# Reshaping a nanobody against ZapA

The surface this nanobody covers on ZapA, a bacterial cell division protein from Pseudomonadota, is one face of a helix and the edge of the neighbouring strands. Lysines and glutamates lie among leucines, a proline and a tyrosine, making a patch that is part charged and part oily.

Target sequence: MVELPIGKSLYKITCETSEKEKLLYLAAKLNKRVNELSLSLKNADEKTLLVIAALTLEEELEHNDISEQEDEEKLNEQDMYDAVSENMENIADTIEKLIVKIQNY

Starting nanobody: QVQLQESGGGLVQPGGSLRLSCAASGSSSPILVMGWYRQAPGKQRELVAAITIDGYTEYADSVKGRFTISRDNAKNTVYLQMNSLKPEDTAVYYCTAGYEDRPYPYWGQGTQVTVSS

Modelled complex:
């Protein structure tokens, strides 16, 4: 069991002893995102901040995967460019709409 | 280049105390977690204590109430105050530092702690 300080809460997670430091490290990275979001979204509750942080992470993961594929497939890059641009615009639109909704609470 | 320098180990009698220190240098990136591990001969390395940049601490059950981890963020230094030492605390103690911009922690070379009559 490890207690992870994220936002204003401690989250208890069952884990092996060997995983505790890595989980604390990942929680510290997530906590930084949550605290930064809290400054931008002053009326959002912690669950909403965590959801937005998770959506942002999913977008970053998708962007990194696409960039690595583009490096490997530069010879075919035009077809991939169109797909990447559309996906990123859709994700960015979704996140932006969530941020505006939260700011209006 | 990141370097971790442990100090403070040595020989002590049962019931005694030692204070370990570990200074991290070579990077300006924040250190999100610092920790201490130990490895006794013939045993697997185990987490002793960890402390986050915000001061939250975790301890192995075997050391709770006897050991205290602390850090000085301005000096990038972590400490382990070890009280009421027992022979089973004899091990090489390793410092760790998990930097924000790196996926894996850095490790010191270790310092020997021996608790013997």

Every structure here, and every gain or loss in binding, is a computational estimate rather than a measurement. Residues are numbered sequentially along each chain, not by an antibody scheme. Each design makes substitutions in the best nanobody so far, the incumbent, and is compared with it.

## E58->D and G98->L

E58->D with G98->L is worth a look, because it is predicted to improve binding. In CDR2, E58 lies against the target's V2 and L24 and hydrogen-bonds to the backbone of E3; the shorter aspartate instead forms a salt bridge with the target's K20. In CDR3, G98 only grazes the target's Y25, whereas leucine rests against both E21 and Y25. Either the charge pairing or the added packing could explain the gain. Both are carried forward.

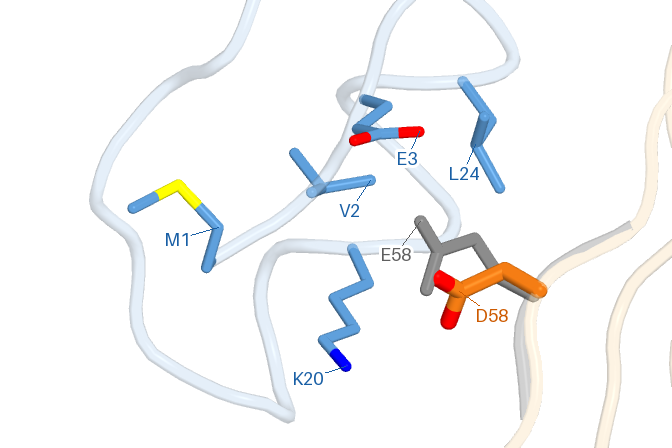
E58->D beside the target's V2, E3, K20 and L24, with the old side chain gray, the new one orange and target residues blue. These views use one predicted model apiece and draw its polar contacts as dashes; only those that persist from model to model count as bonds in the text.

## G35->N and P103->D

In silico, the affinity of the G35->N, P103->D variant falls far below the incumbent's. G35 in CDR1 just brushes the target's E21, and the backbone of P103 in CDR3 hydrogen-bonds to the target's K22. The variant cannot be placed reliably, so its contacts are unknown. Asparagine may need room that glycine does not, or losing proline may loosen the loop.

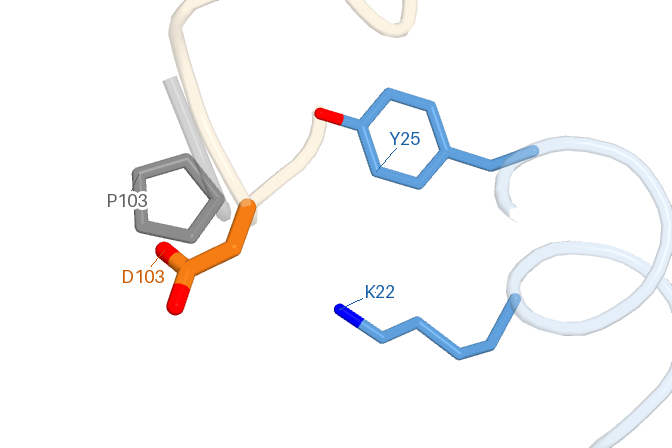
P103->D with the target's K22 and Y25.

## L32->Y and Y56->A

Consider L32->Y with Y56->A, which sharply worsens predicted binding. L32 in CDR1 nestles against the target's Y25, A28 and K29. In the incumbent, Y56 in CDR2 hydrogen-bonds to the target's E3 and also covers P5, L10 and L24. No dependable complex emerges, but alanine could hardly span that patch, and tyrosine may crowd the helix.

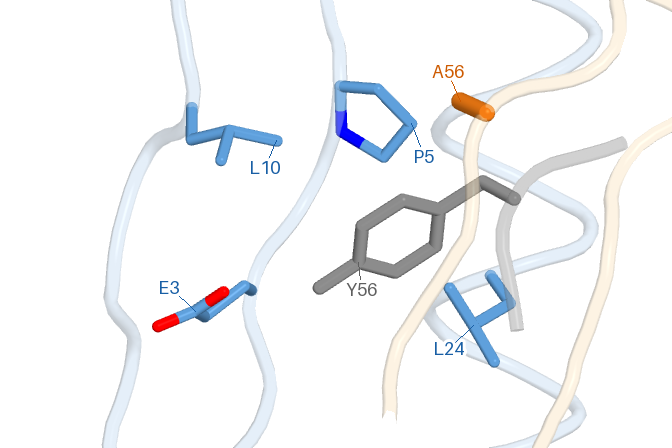
Y56->A with the target's E3, P5, L10 and L24.

## A50->L and Y56->F

In the A50->L, Y56->F variant, predicted recognition of the target is better. A50 in CDR2 scarcely reaches the target's L24, while leucine fits against K20, E21 and L24. Phenylalanine gives up the hydrogen bonds to the target's E3 but keeps the ring's packing, so the hydroxyl appears dispensable here. The binder's framework residue L47 also gains contact with the target's T17. This design becomes the incumbent.

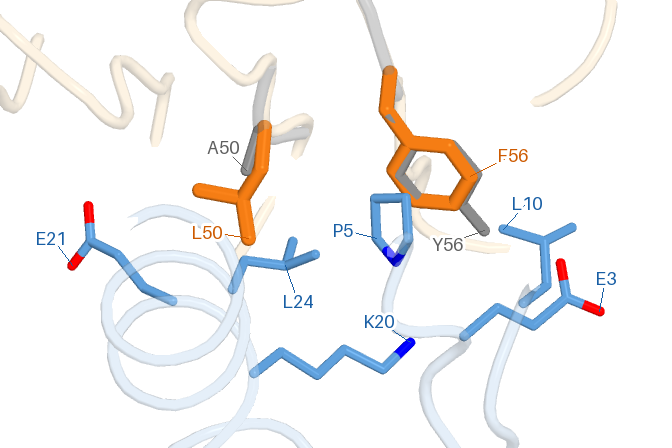
Y56->F and A50->L with the target's E3, P5, L10, K20, E21 and L24.

## V33->P and E100->G

Introducing V33->P and E100->G greatly decreases computed affinity, leaving the binding position uncertain. V33 in CDR1 sits against the target's L24 and Y25. E100 in CDR3 forms a salt bridge with the target's K32, and its backbone hydrogen-bonds to Y25. Glycine cannot supply that charge, and proline may distort CDR1.

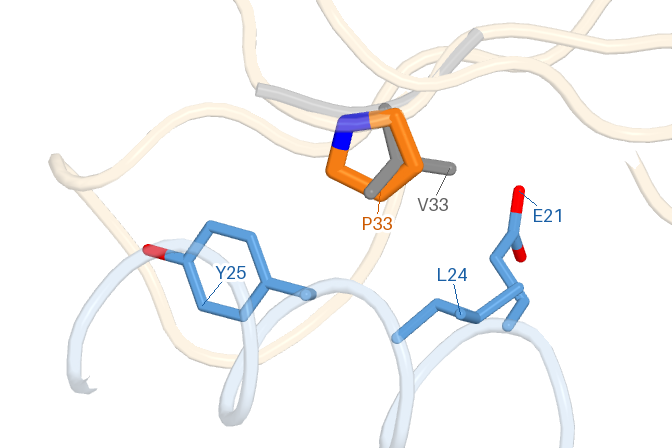
V33->P laid onto the earlier design's pose, with the target's E21, L24 and Y25.

## T52->L and D58->N

T52->L with D58->N merits attention because it is predicted to impair binding severely. T52 in CDR2 touches the target's L24, and D58 pairs with the target's K20. With no trustworthy model of the variant, the cause is a guess: asparagine keeps aspartate's shape but loses its charge, while leucine may fit poorly in threonine's space.

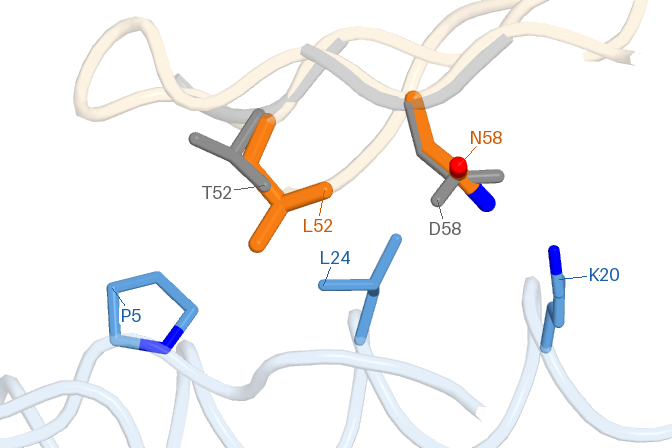
D58->N and T52->L laid onto the earlier design's pose, with the target's P5, K20 and L24.

## L98->I and E100->L

In silico, the L98->I, E100->L variant's affinity drops steeply, and its placement is unresolved. Isoleucine branches closer to the backbone than leucine, which could spoil the fit against the target's E21 and Y25. Leucine at 100 has no charge to offer the target's K32.

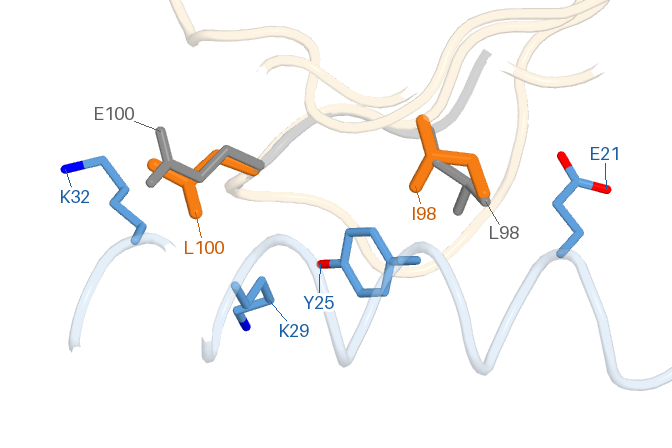
E100->L and L98->I with the target's E21, Y25, K29 and K32.

## V33->M and F56->W

Consider V33->M with F56->W, which makes modelled binding much worse. Both enlarge side chains already in contact, V33 with the target's L24 and Y25, and F56 with the patch around the target's P5 and L10. Crowding is plausible, though there is no reliable structure to show it.

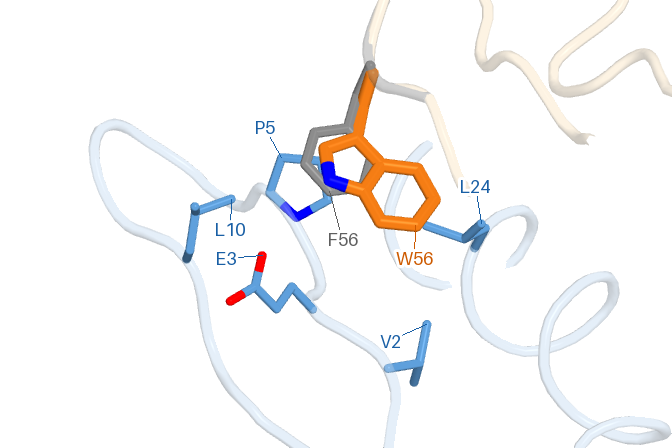
F56->W laid onto the earlier design's pose, with the target's V2, E3, P5, L10 and L24.

## T52->V and R102->F

In the T52->V, R102->F variant, computed recognition of the target improves. Valine has threonine's shape with a methyl in place of the hydroxyl, and it keeps the contact with the target's L24, perhaps as a better match for that oily side chain. In CDR3, R102's backbone hydrogen bond to the target's Y25 gives way to a glancing contact from F102. The contacts do not clearly explain the gain. Both substitutions join the incumbent.

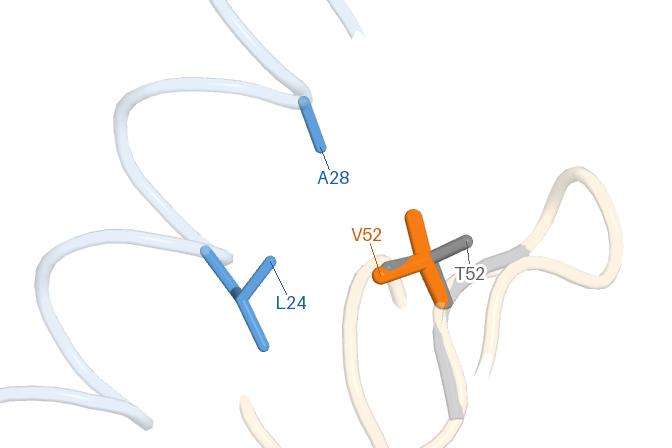
T52->V with the target's L24 and A28.

## F56->M and F102->L

Introducing F56->M and F102->L lowers predicted affinity by a wide margin, with no convincing docked arrangement. Flexible methionine may cover the target's P5 and L10 less well than a flat ring. F102 hardly meets the target's Y25, so any cost there might involve the shape of CDR3.

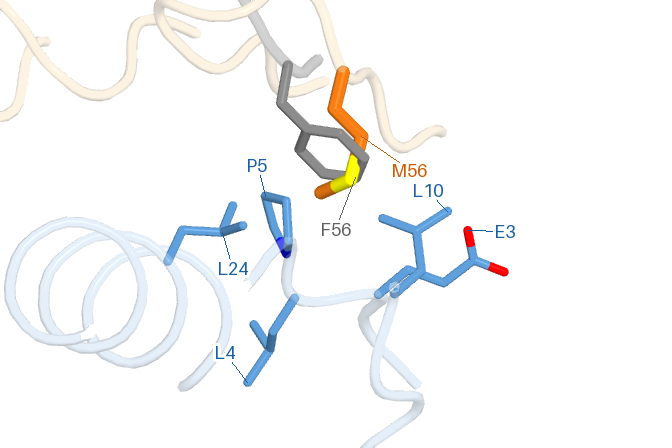
F56->M with the target's E3, L4, P5, L10 and L24.

## L98->P and E100->L

L98->P with E100->L is worth examining, because it badly impairs modelled binding. Proline shrinks the side chain facing the target's E21 and Y25 and constrains the backbone, while E100->L again removes the partner for the target's K32. The complex is too uncertain to show which matters.

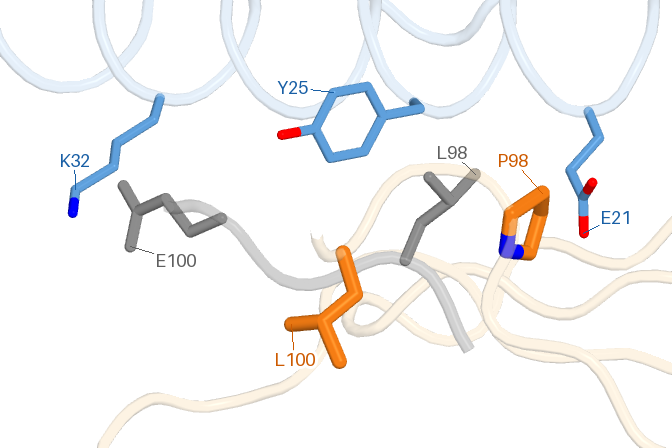
E100->L and L98->P laid onto the earlier design's pose, with the target's E21, Y25 and K32.

## F56->S and F102->L

In silico, the F56->S, F102->L variant's affinity declines drastically, and no clear binding mode appears. Small, polar serine would probably leave the target's P5, L10 and L24 less covered. However, F102->L is present again and could be responsible.

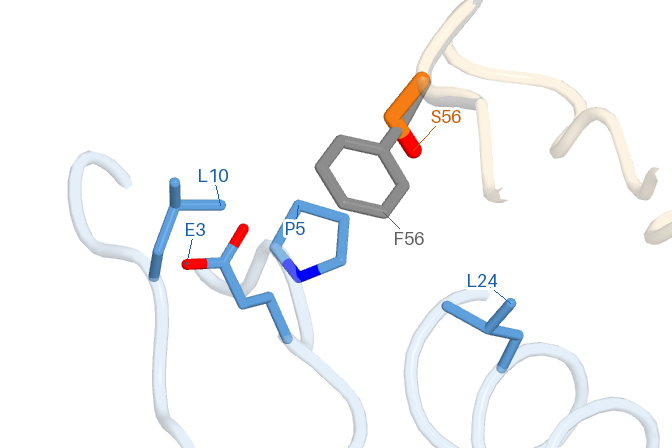
F56->S laid onto the earlier design's pose, with the target's E3, P5, L10 and L24.

## L50->A and V52->I

Consider L50->A with V52->I, which worsens predicted binding. Alanine loses leucine's contacts with the target's K20 and E21 and only skims L24, and the binder's L47 parts from the target's T17. Isoleucine keeps the target's L24 and also reaches P5. The result roughly mirrors the earlier gain with A50->L, suggesting that filling position 50 helps, although neither design isolates it.

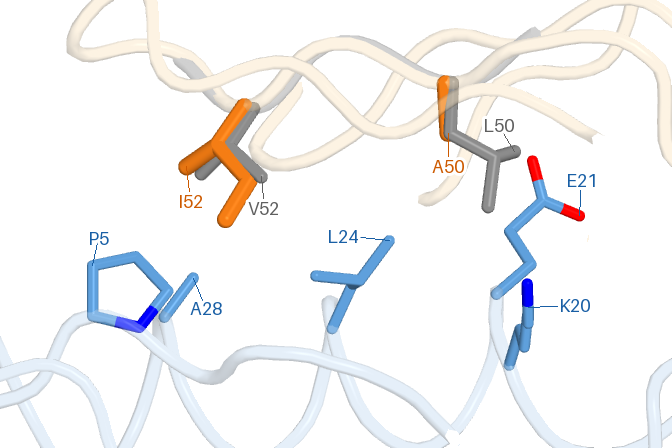
V52->I and L50->A with the target's P5, K20, E21, L24 and A28.

## D58->I and E100->K

In the D58->I, E100->K variant, predicted recognition is far poorer, and the nanobody's position is in doubt. Isoleucine cannot form a salt bridge with the target's K20, and lysine would bring a like charge toward the target's K32. Losing both charge pairs is a likely explanation.

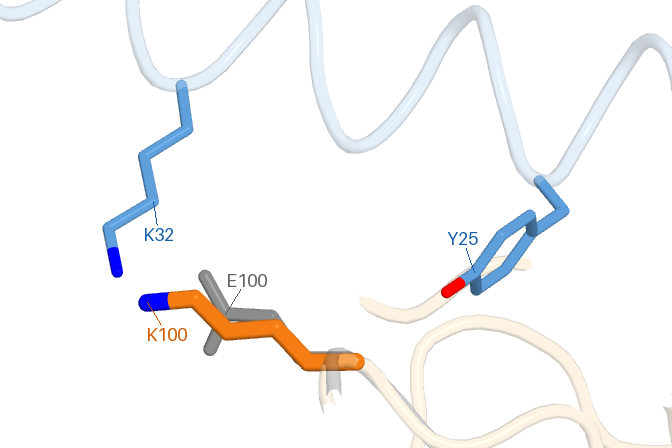
E100->K laid onto the earlier design's pose, with the target's Y25 and K32.

## L32->Q and P105->S

Introducing L32->Q and P105->S cuts expected affinity heavily and yields no reliable complex. Polar glutamine may suit the target's Y25, A28 and the hydrocarbon stem of K29 less well than leucine. P105 in CDR3 only brushes the target's E21, but its rigidity could support the loop.

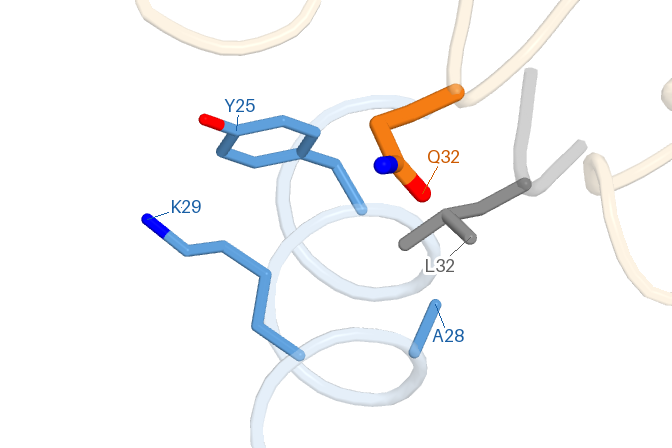
L32->Q with the target's Y25, A28 and K29.

## D58->Y and Y99->N

D58->Y with Y99->N deserves a look, because it is predicted to weaken binding greatly. Tyrosine replaces the charge facing the target's K20 with a bulky ring. Y99 in CDR3 hydrogen-bonds to the target's Y25 through its backbone, which asparagine could in principle preserve, but the model is too unsure to say.

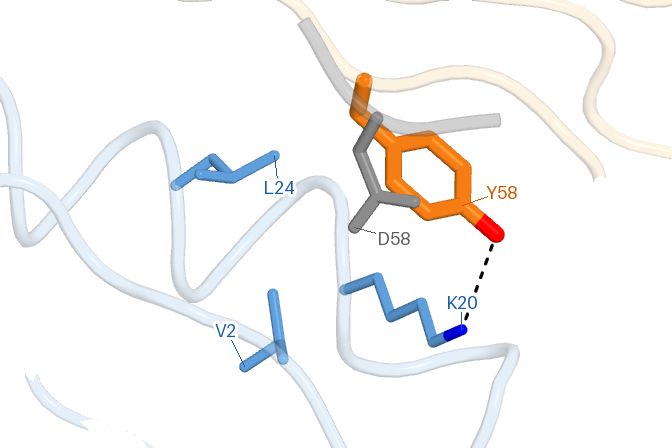
D58->Y with the target's V2, K20 and L24.

## D54->N and F102->R

In silico, the D54->N, F102->R variant's affinity falls well below the incumbent's, with no settled pose. D54 in CDR2 now only grazes the target's P5 and N31, and arginine at 102 was tolerated in earlier incumbents. The contacts do not account for so large a loss.

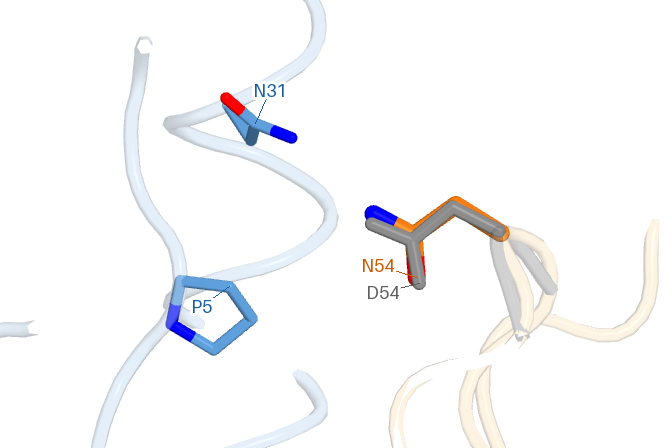
D54->N laid onto the earlier design's pose, with the target's P5 and N31.

## L50->F and E100->Y

Consider L50->F with E100->Y, which leaves predicted binding much weaker and the complex ill-defined. Phenylalanine may overfill the space beside the target's K20, E21 and L24, and tyrosine cannot keep the salt bridge to the target's K32.

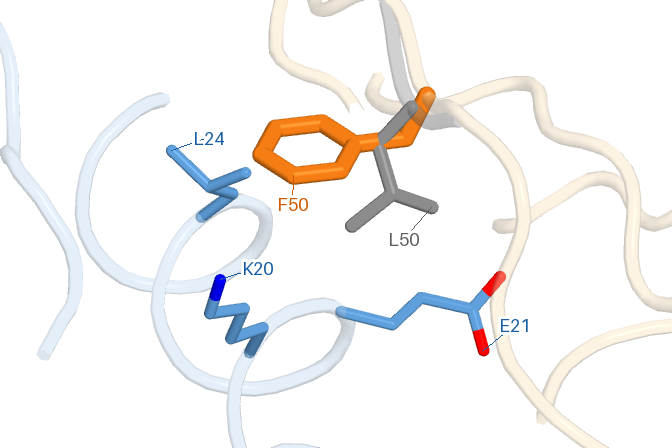
L50->F laid onto the earlier design's pose, with the target's K20, E21 and L24.

## F56->L and F102->L

In the F56->L, F102->L variant, modelled recognition is far poorer, again without a credible placement. Leucine stays hydrophobic but lacks the flat face that meets the target's P5 and L10. Because the methionine, serine and leucine variants at 56 all carry F102->L, none proves that the ring is required.

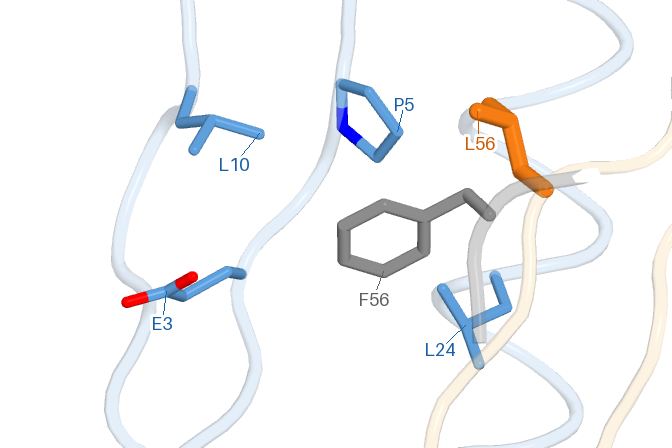
F56->L with the target's E3, P5, L10 and L24.

## The resulting nanobody

The best design carries A50->L, T52->V, Y56->F, E58->D, G98->L and R102->F. It is predicted to bind far better than the starting nanobody, with moderate confidence in the modelled interface.

Final sequence: QVQLQESGGGLVQPGGSLRLSCAASGSSSPILVMGWYRQAPGKQRELVALIVIDGFTDYADSVKGRFTISRDNAKNTVYLQMNSLKPEDTAVYYCTALYEDFPYPYWGQGTQVTVSS

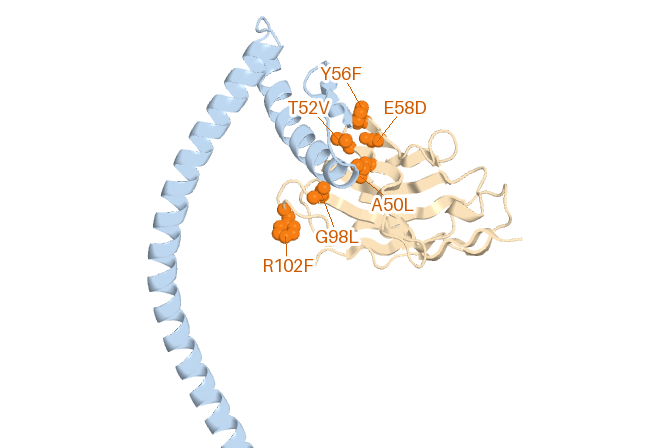
The whole final complex, with ZapA pale blue, the nanobody pale orange and side chains that differ from the start as orange spheres.

## What ZapA asks of a binder

The predictions favor a hydrophobic centre fitted around the target's L24 and Y25. The binder supplies it with leucines at 32, 50 and 98, valines at 33 and 52, and a phenylalanine at 56 that extends over the target's P5 and L10.

Around that centre, they favor acidic side chains facing lysines: the binder's D58 with the target's K20, and its E100 with the target's K32. The binder's Y37 and T96 hydrogen-bond to the target's E21, though neither is varied here, and the CDR3 backbone bonds to the target's K22 and Y25.

Since substitutions come in pairs, these preferences remain inferences. The predictions argue against removing either acidic partner, shrinking 50 or 56, forcing much larger side chains into occupied spaces, and adding or removing prolines in the contacting loops.